# Reading an Interface One Mutation at a Time

The target is a C-GCAxxG-C-C family protein from an unclassified Adlercreutzia; the chain shown may be one domain of it. The binder is a 75-residue miniprotein. Everything here is computed, not measured: interfaces are modelled for each sequence, and scoring them gives the predicted effect on binding.

Target sequence: MGKDKKTKKGQKDMSCEAAPKNCVQFMLMRYRGEVGLKPKQAMRLGEPLGHGMAHGGTCGALIAALMLTGLAGRADATEPMVHAFQRELGFLTCSDLMRHHVSCNACIKKGCALVDEVLEG

Starting design: SVSDFVALYRTLRALNAAPGFIAFLIRQEVEEYRRNPSSPEDRRKLYLVLKDFAETFPEADDENSIYVREALKRF

The two are predicted to dock like this:
Amino acid sequence: MGKDKKTKKGQKDMSCEAAPKNCVQFMLMRYRGEVGLKPKQAMRLGEPLGHGMAHGGTCGALIAALMLTGLAGRADATEPMVHAFQRELGFLTCSDLMRHHVSCNACIKKGCALVDEVLEG
Amino acid sequence: SVSDFVALYRTLRALNAAPGFIAFLIRQEVEEYRRNPSSPEDRRKLYLVLKDFAETFPEADDENSIYVREALKRF
């Protein structure tokens, strides 16, 4: 898999057991080292939250971005993050986003950009 | 954009995301391209993603992985 093992920050090679299956798991795994999440924590927390918490509710990319914001100690960025997501994408829920043809790819891209801003690089 | 998706695809691969989830995202991109074809360059970029997925996960058998491999044949 990866030739350069990520040992300096305690990150481990991703295995089939730690394979993200939804956007929440993906985003938590992507940013886990920066916020001190272990792979198992990221996967378990993200597992039930995909597809708008299994019922088409709040977009998983936004959920993950908010969780990462909280883990980073930046709860002050919560309201601006939600507003920026809604302003650019138009909606907050999976069902509304998909109904209006806003892809999961676009939501993941925006969610990650918002996390990047909170973490300042 | 298709370029943004290519970058996301590379991250999904680097994180060893499940092939069914990757295929789900590829399918959304293919369906968007078919609804609103953009450019020959975007088509080529998307073709390369489809090809890389199919070569990497030839035995993935969920409905989205099957969709991606079938789409490659006509793309």

The binder's first two helices, and the loop joining them, do the touching. On helix 1, L8, T11, L12 and L15 lie against the target's F26, with T11 and L15 also reaching its R30. F5 rests on the target's N105, and D4 forms a salt bridge with its K109. In the loop, A17 and A18 meet the target's P20 and K21. On helix 2, F21 covers the target's K21, N22, C23 and F26, while F24, L25, Q28 and E29 line up along its C104, N105 and I108.

Each step below changes the parent sequence, the best design so far. Try to guess each answer before reading on.

## L25->A

What happens when L25 on helix 2 is cut back to alanine? Leucine's side chain lies on the target's N105 and I108, and the residue's backbone hydrogen-bonds to N105.

The mutation is predicted to bind worse, and the parent sequence stays as it was. The model gives no pose reliable enough to show new contacts. Alanine keeps a backbone but loses most of the apolar side chain, so lost packing is a plausible cause.

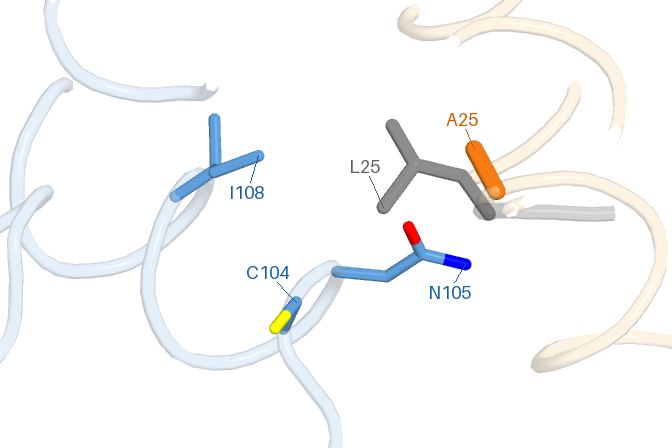
Binder L25->A, with the old side chain in gray, the new one in orange and target residues C104, N105 and I108 in blue. Throughout, dashed lines are the polar contacts of just the one model drawn; the discussion ignores those that don't recur across predictions.

## T11->L/F21->K

Can helix 1 take a leucine at T11 while F21, at the start of helix 2, becomes lysine? T11 touches the target's F26 and R30; F21 spreads over its K21, N22, C23 and F26.

The pair scores far below the parent sequence, which is kept. No dependable pose comes back. Lysine removes an aromatic ring and brings positive charge near the target's own K21, which may hurt, but the two mutations cannot be separated here.

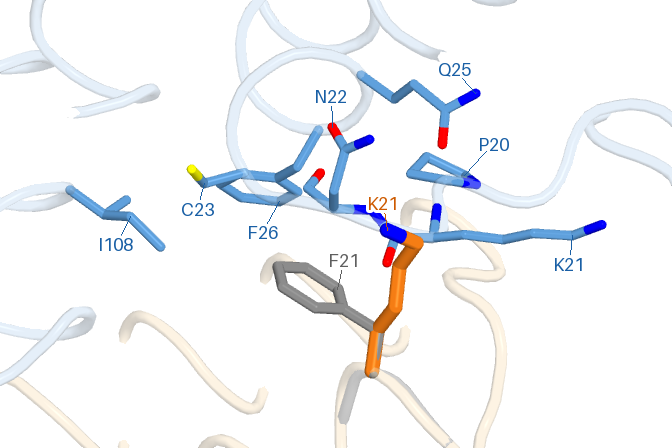
Binder F21->K, laid onto the earlier design's pose, near target residues P20, K21, N22, C23, Q25, F26 and I108.

## A17->W

A17 sits in the binder's loop, against the target's P20. Would a large aromatic side chain make more of that contact?

Tryptophan is computed to be strongly unfavorable, so alanine remains. The new contacts cannot be read with any confidence. The likeliest reason is size: tryptophan is much bulkier than alanine, and this spot may lack room for it.

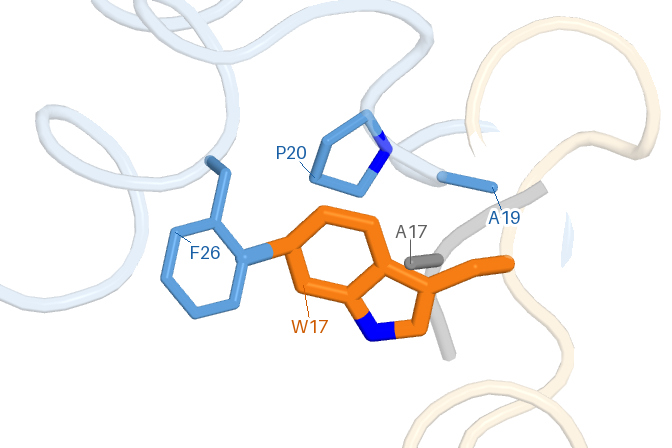
Binder A17->W beside target residues A19, P20 and F26.

## L25->N

Back at L25, could a polar side chain suit the target's polar N105 better than leucine does? The leucine also lies on the target's I108, which is apolar.

Asparagine is expected to make a much weaker binder, and the parent sequence holds. Again the modelled pose is too uncertain to interpret. As with alanine, apolar packing is lost, and here a polar group would probably face I108.

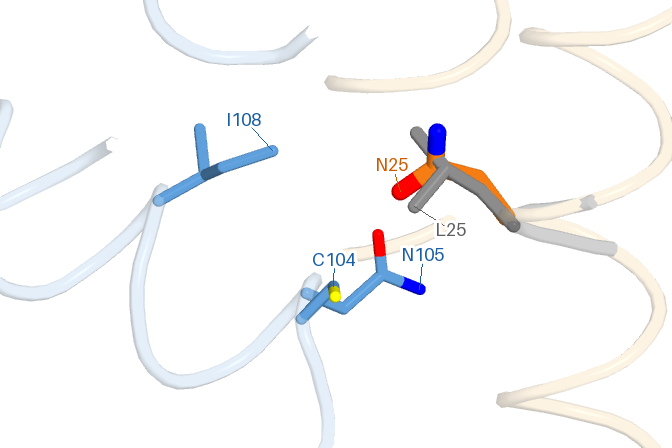
Binder L25->N near target residues C104, N105 and I108.

## L8->A/R35->N

How much does L8 matter, in the middle of helix 1, if it shrinks to alanine while R35, far along helix 2, becomes asparagine? L8 packs against the target's F26, N105 and I108; R35 only grazes its H101.

Together they bring a predicted loss, plain but not among the largest, and neither is carried forward. No trustworthy pose emerges. L8 has more contact to lose, so it is the likelier source, though the pair leaves this unproven.

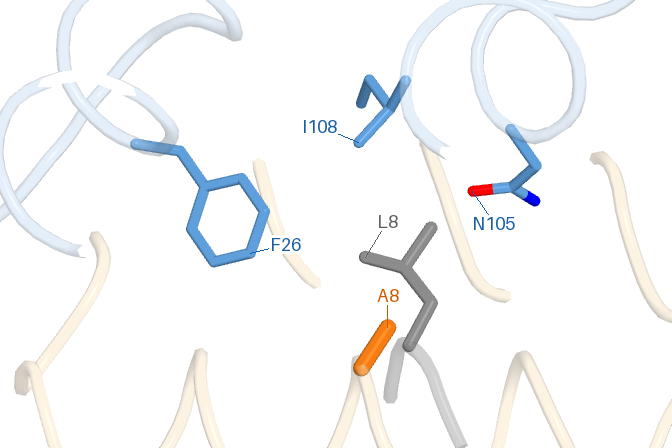
Binder L8->A near target residues F26, N105 and I108.

## A18->Y/Q28->F

What if two aromatics go in, tyrosine at loop residue A18 and phenylalanine at Q28 on helix 2? A18 pairs backbone to backbone with the target's P20 and touches its K21. Q28 packs on the target's C104, and its side chain hydrogen-bonds to that residue's backbone.

The double mutant is predicted to bind far worse, so the parent sequence is unchanged. Its pose is too doubtful for contacts to be listed. Phenylalanine cannot make Q28's hydrogen bond, which may explain part of the loss; the share due to tyrosine is unknown.

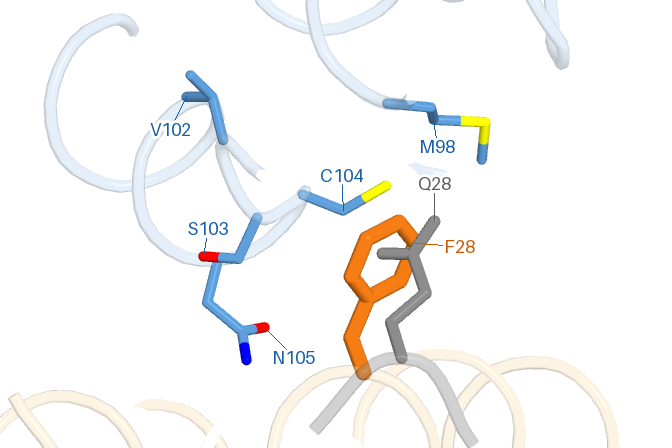
Binder Q28->F near target residues M98, V102, S103, C104 and N105.

## L15->V/A17->F

Does the end of helix 1 tolerate a smaller L15 together with a larger A17? L15 lies on the target's F26 and R30, and A17 on its P20.

Valine and phenylalanine together score far below the parent sequence, and both are dropped. The model does not settle on a usable pose. Bulk at position 17 is again a reasonable suspect, since tryptophan failed there alone, but the shorter valine could contribute.

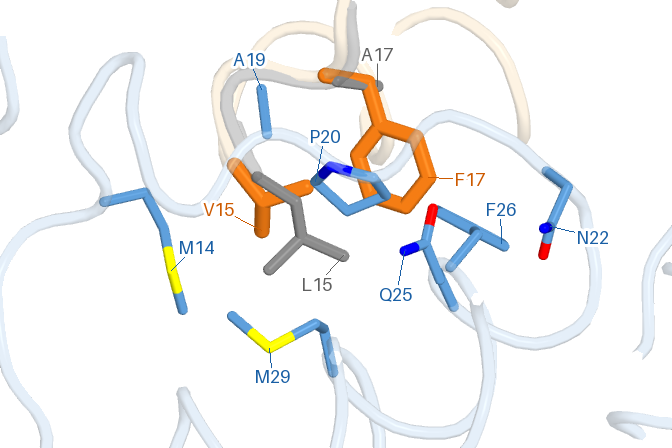
Binder L15->V and A17->F, laid onto the earlier design's pose, near target residues M14, A19, P20, N22, Q25, F26 and M29.

## L8->K

L8 returns, this time as lysine. Can a charged side chain replace leucine against the target's F26, N105 and I108?

It comes out level with the parent sequence, with no meaningful change predicted, so leucine stays. Lysine still packs on the target's F26 and I108, and it hydrogen-bonds to N105, both backbone and side chain. Elsewhere, Q28 now touches the target's S103. Lysine's long carbon chain probably preserves the packing while its charged end finds polar partners.

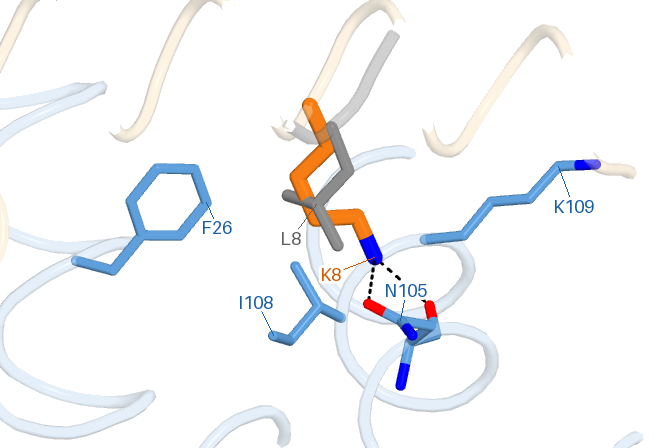
Binder L8->K near target residues F26, N105, I108 and K109.

## F5->L/L25->E

Two residues that both rest on the target's N105 change at once: F5 near the start of helix 1 becomes leucine, and L25 becomes glutamate. L25 also packs on the target's I108. Does the interface hold?

The prediction is a large loss, and the parent sequence carries on. No convincing pose is produced. L25 has already done badly as alanine and as asparagine, so a charged glutamate beside apolar I108 is the likelier problem; F5->L cannot be judged from this step.

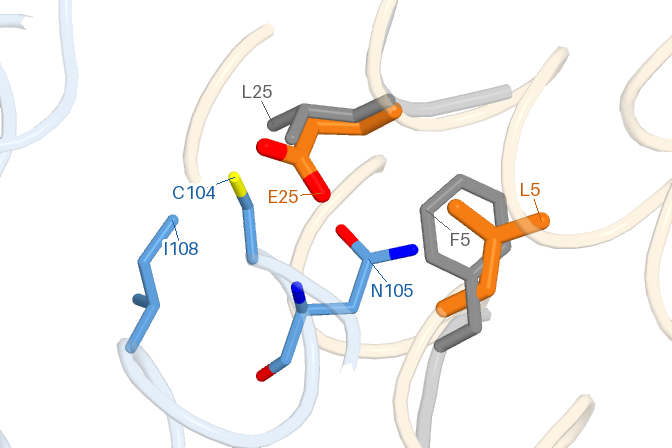
Binder L25->E and F5->L, laid onto the earlier design's pose, near target residues C104, N105 and I108.

## F5->A

Now F5 changes alone. Is its contact with the target's N105 worth a large side chain, or will alanine do?

Alanine is computed to be unfavorable, a plain loss, and phenylalanine stays. The pose is not firm enough to show what replaces the old contact. Alanine is probably too small to cover N105 as phenylalanine does.

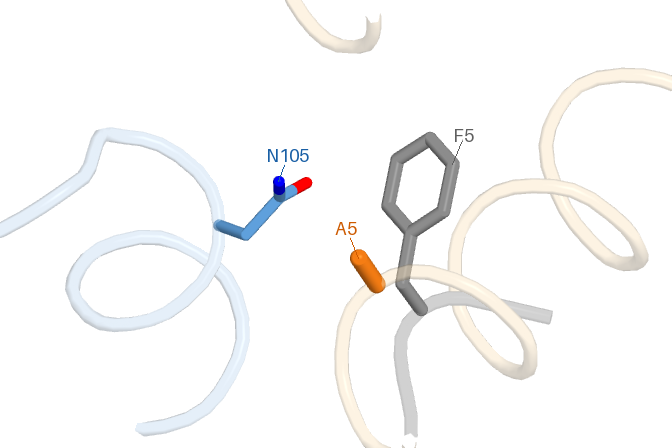
Binder F5->A near target residue N105.

## L12->V/F21->L

Can two residues facing the target's F26 both be trimmed and stay apolar? L12 on helix 1 touches F26 alone, while F21 also covers the target's K21, N22 and C23.

The trimmed pair is expected to be a far weaker binder and is set aside. Contacts cannot be read from so unsure a model. Both replacements are smaller, so reduced coverage of F26 is a fair guess, without showing which mutation matters more.

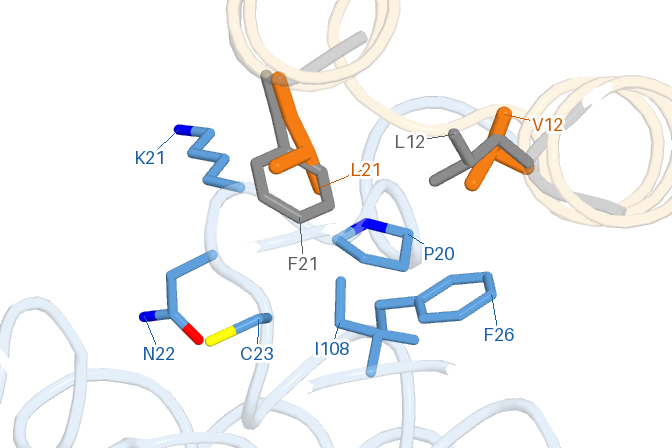
Binder F21->L and L12->V near target residues P20, K21, N22, C23, F26 and I108.

## A17->L/F21->Y

Here F21 keeps its aromatic ring and gains a hydroxyl as tyrosine, while loop residue A17 grows to leucine. Does keeping the ring over the target's K21, N22, C23 and F26 suffice, with more bulk at its P20?

The combination is predicted to bind much worse, and the starting design is still the parent sequence. No pose can be relied on. Leucine adds bulk where tryptophan alone already failed, so A17 is a sensible suspect, but tyrosine's added polar group is not cleared.

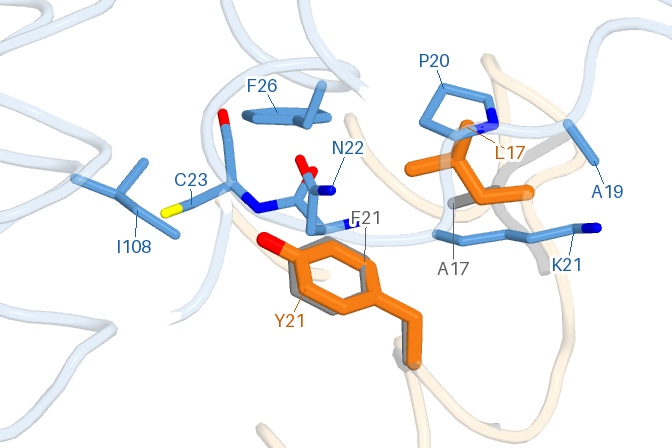
Binder F21->Y and A17->L, laid onto the earlier design's pose, near target residues A19, P20, K21, N22, C23 and F26, and I108.

## L15->Y

What does a larger aromatic do at L15, near the end of helix 1, where leucine packs on the target's F26 and R30?

Tyrosine scores far above the parent sequence and becomes part of it. Y15 keeps both contacts and adds the target's M29. Nearby, the binder's N16 side chain now hydrogen-bonds to the backbone of the target's A18, while A17 no longer touches P20. The bigger aromatic side chain likely covers more of this surface.

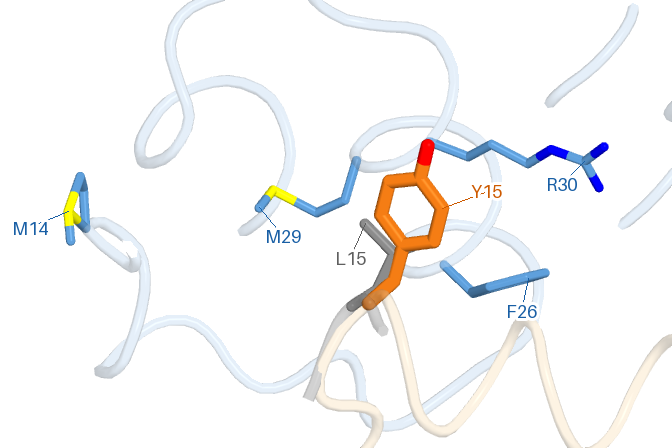
Binder L15->Y near target residues M14, F26, M29 and R30.

## T11->E

With Y15 in place, can T11 on helix 1 carry a negative charge? Threonine touches the target's F26 and R30.

Glutamate brings a predicted gain, a plain one, and is carried forward with Y15. E11 still packs on the target's F26 and now forms a salt bridge with R30. Opposite charges are the probable benefit. There are costs: N16 loses its bond to the target's A18 backbone, F21 its contact with F26, and L25 its backbone hydrogen bond to N105.

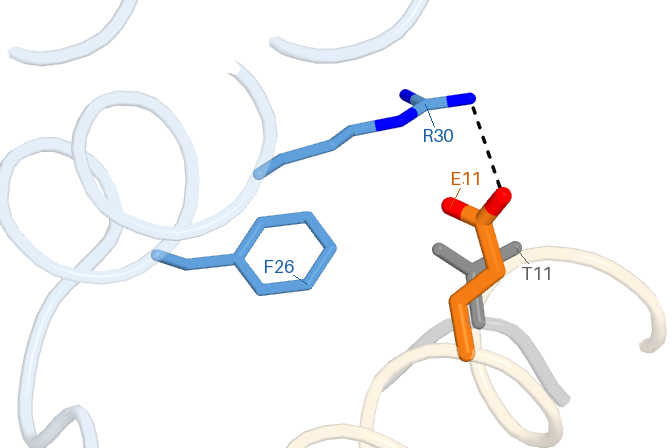
Binder T11->E near target residues F26 and R30.

## L12->N

L12 sits on helix 1 against the target's F26. Could asparagine, similar in size but polar, take its place?

It is computed to be highly unfavorable, so leucine remains. N12 still touches F26, and L25 even regains its contacts with the target's N105, while F21 returns to F26. However, Y15 leaves F26 and L25 leaves C104. The contacts do not fully explain so large a loss; a polar side chain against an aromatic ring is one likely part.

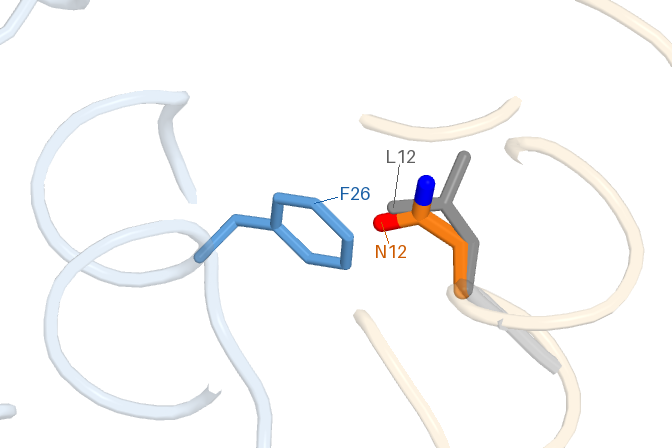
Binder L12->N near target residue F26, with the old binder laid onto the new pose.

## F5->L/E32->N

Finally, leucine returns at F5, paired with asparagine at E32 on helix 2. F5 packs on the target's N105; E32 is only just within reach of its H101. What does the pair do?

It is predicted to bind better, a plain gain, and both mutations join the parent sequence. L5 keeps the N105 contact, and N32's side chain hydrogen-bonds to the backbone of the target's H101. D4 now also packs on N105 and A106, and L25 recovers its backbone bond to N105. The new H101 bond may help, but the gain belongs to the pair.

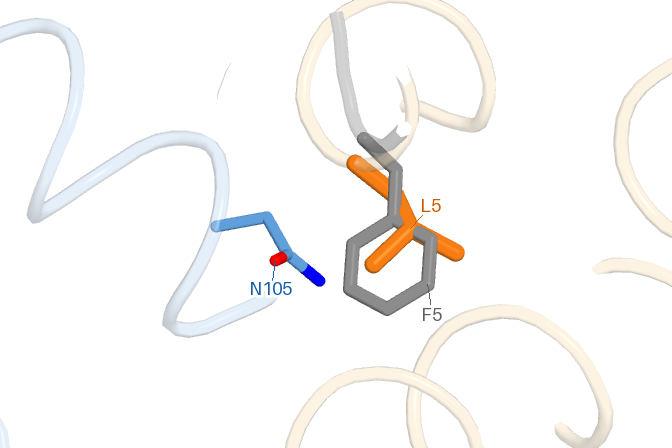
Binder F5->L near target residue N105.

## The best design

The last parent sequence is the overall best, carrying F5->L, T11->E, L15->Y and E32->N. It scores far above the starting design, and its modelled interface is confident.

Final design: SVSDLVALYRELRAYNAAPGFIAFLIRQEVENYRRNPSSPEDRRKLYLVLKDFAETFPEADDENSIYVREALKRF

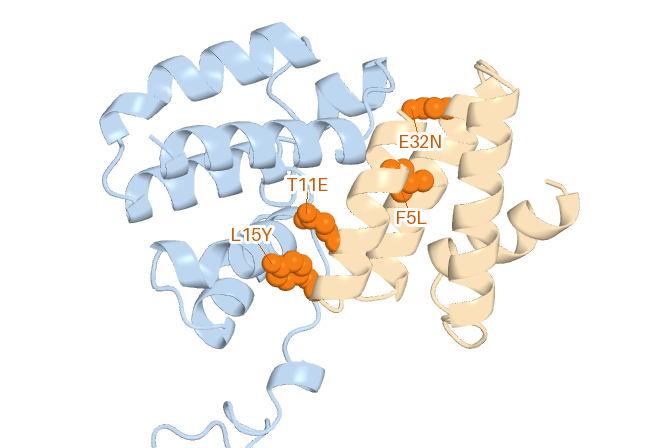
The whole final complex, with the target in pale blue, the binder in pale orange and the side chains that differ from the start as orange spheres.

## What this target wants from a binder

The predictions favor an apolar and aromatic cover over the target's F26, with charge placed at its edge. Position 15 does best with tyrosine, and position 12 wants leucine: asparagine fails alone, and valine fails in a pair. At position 11, glutamate suits the target's positive R30. Position 8 seems to need length more than a particular polarity, since leucine and lysine come out level.

Along the target's N105 and I108, keep leucine at position 25; alanine and asparagine both lose alone, and glutamate loses in a pair. Position 5 needs more than alanine. Leucine serves there in the best design, though its own effect is never isolated. Asparagine at position 32 gains a bond to the target's H101, with the same caution.

Avoid bulk at loop position 17: tryptophan fails alone, and phenylalanine and leucine fail in pairs. Keep phenylalanine at 21, alanine at 18 and glutamine at 28 as the safer choices, since every replacement loses, though only ever in company.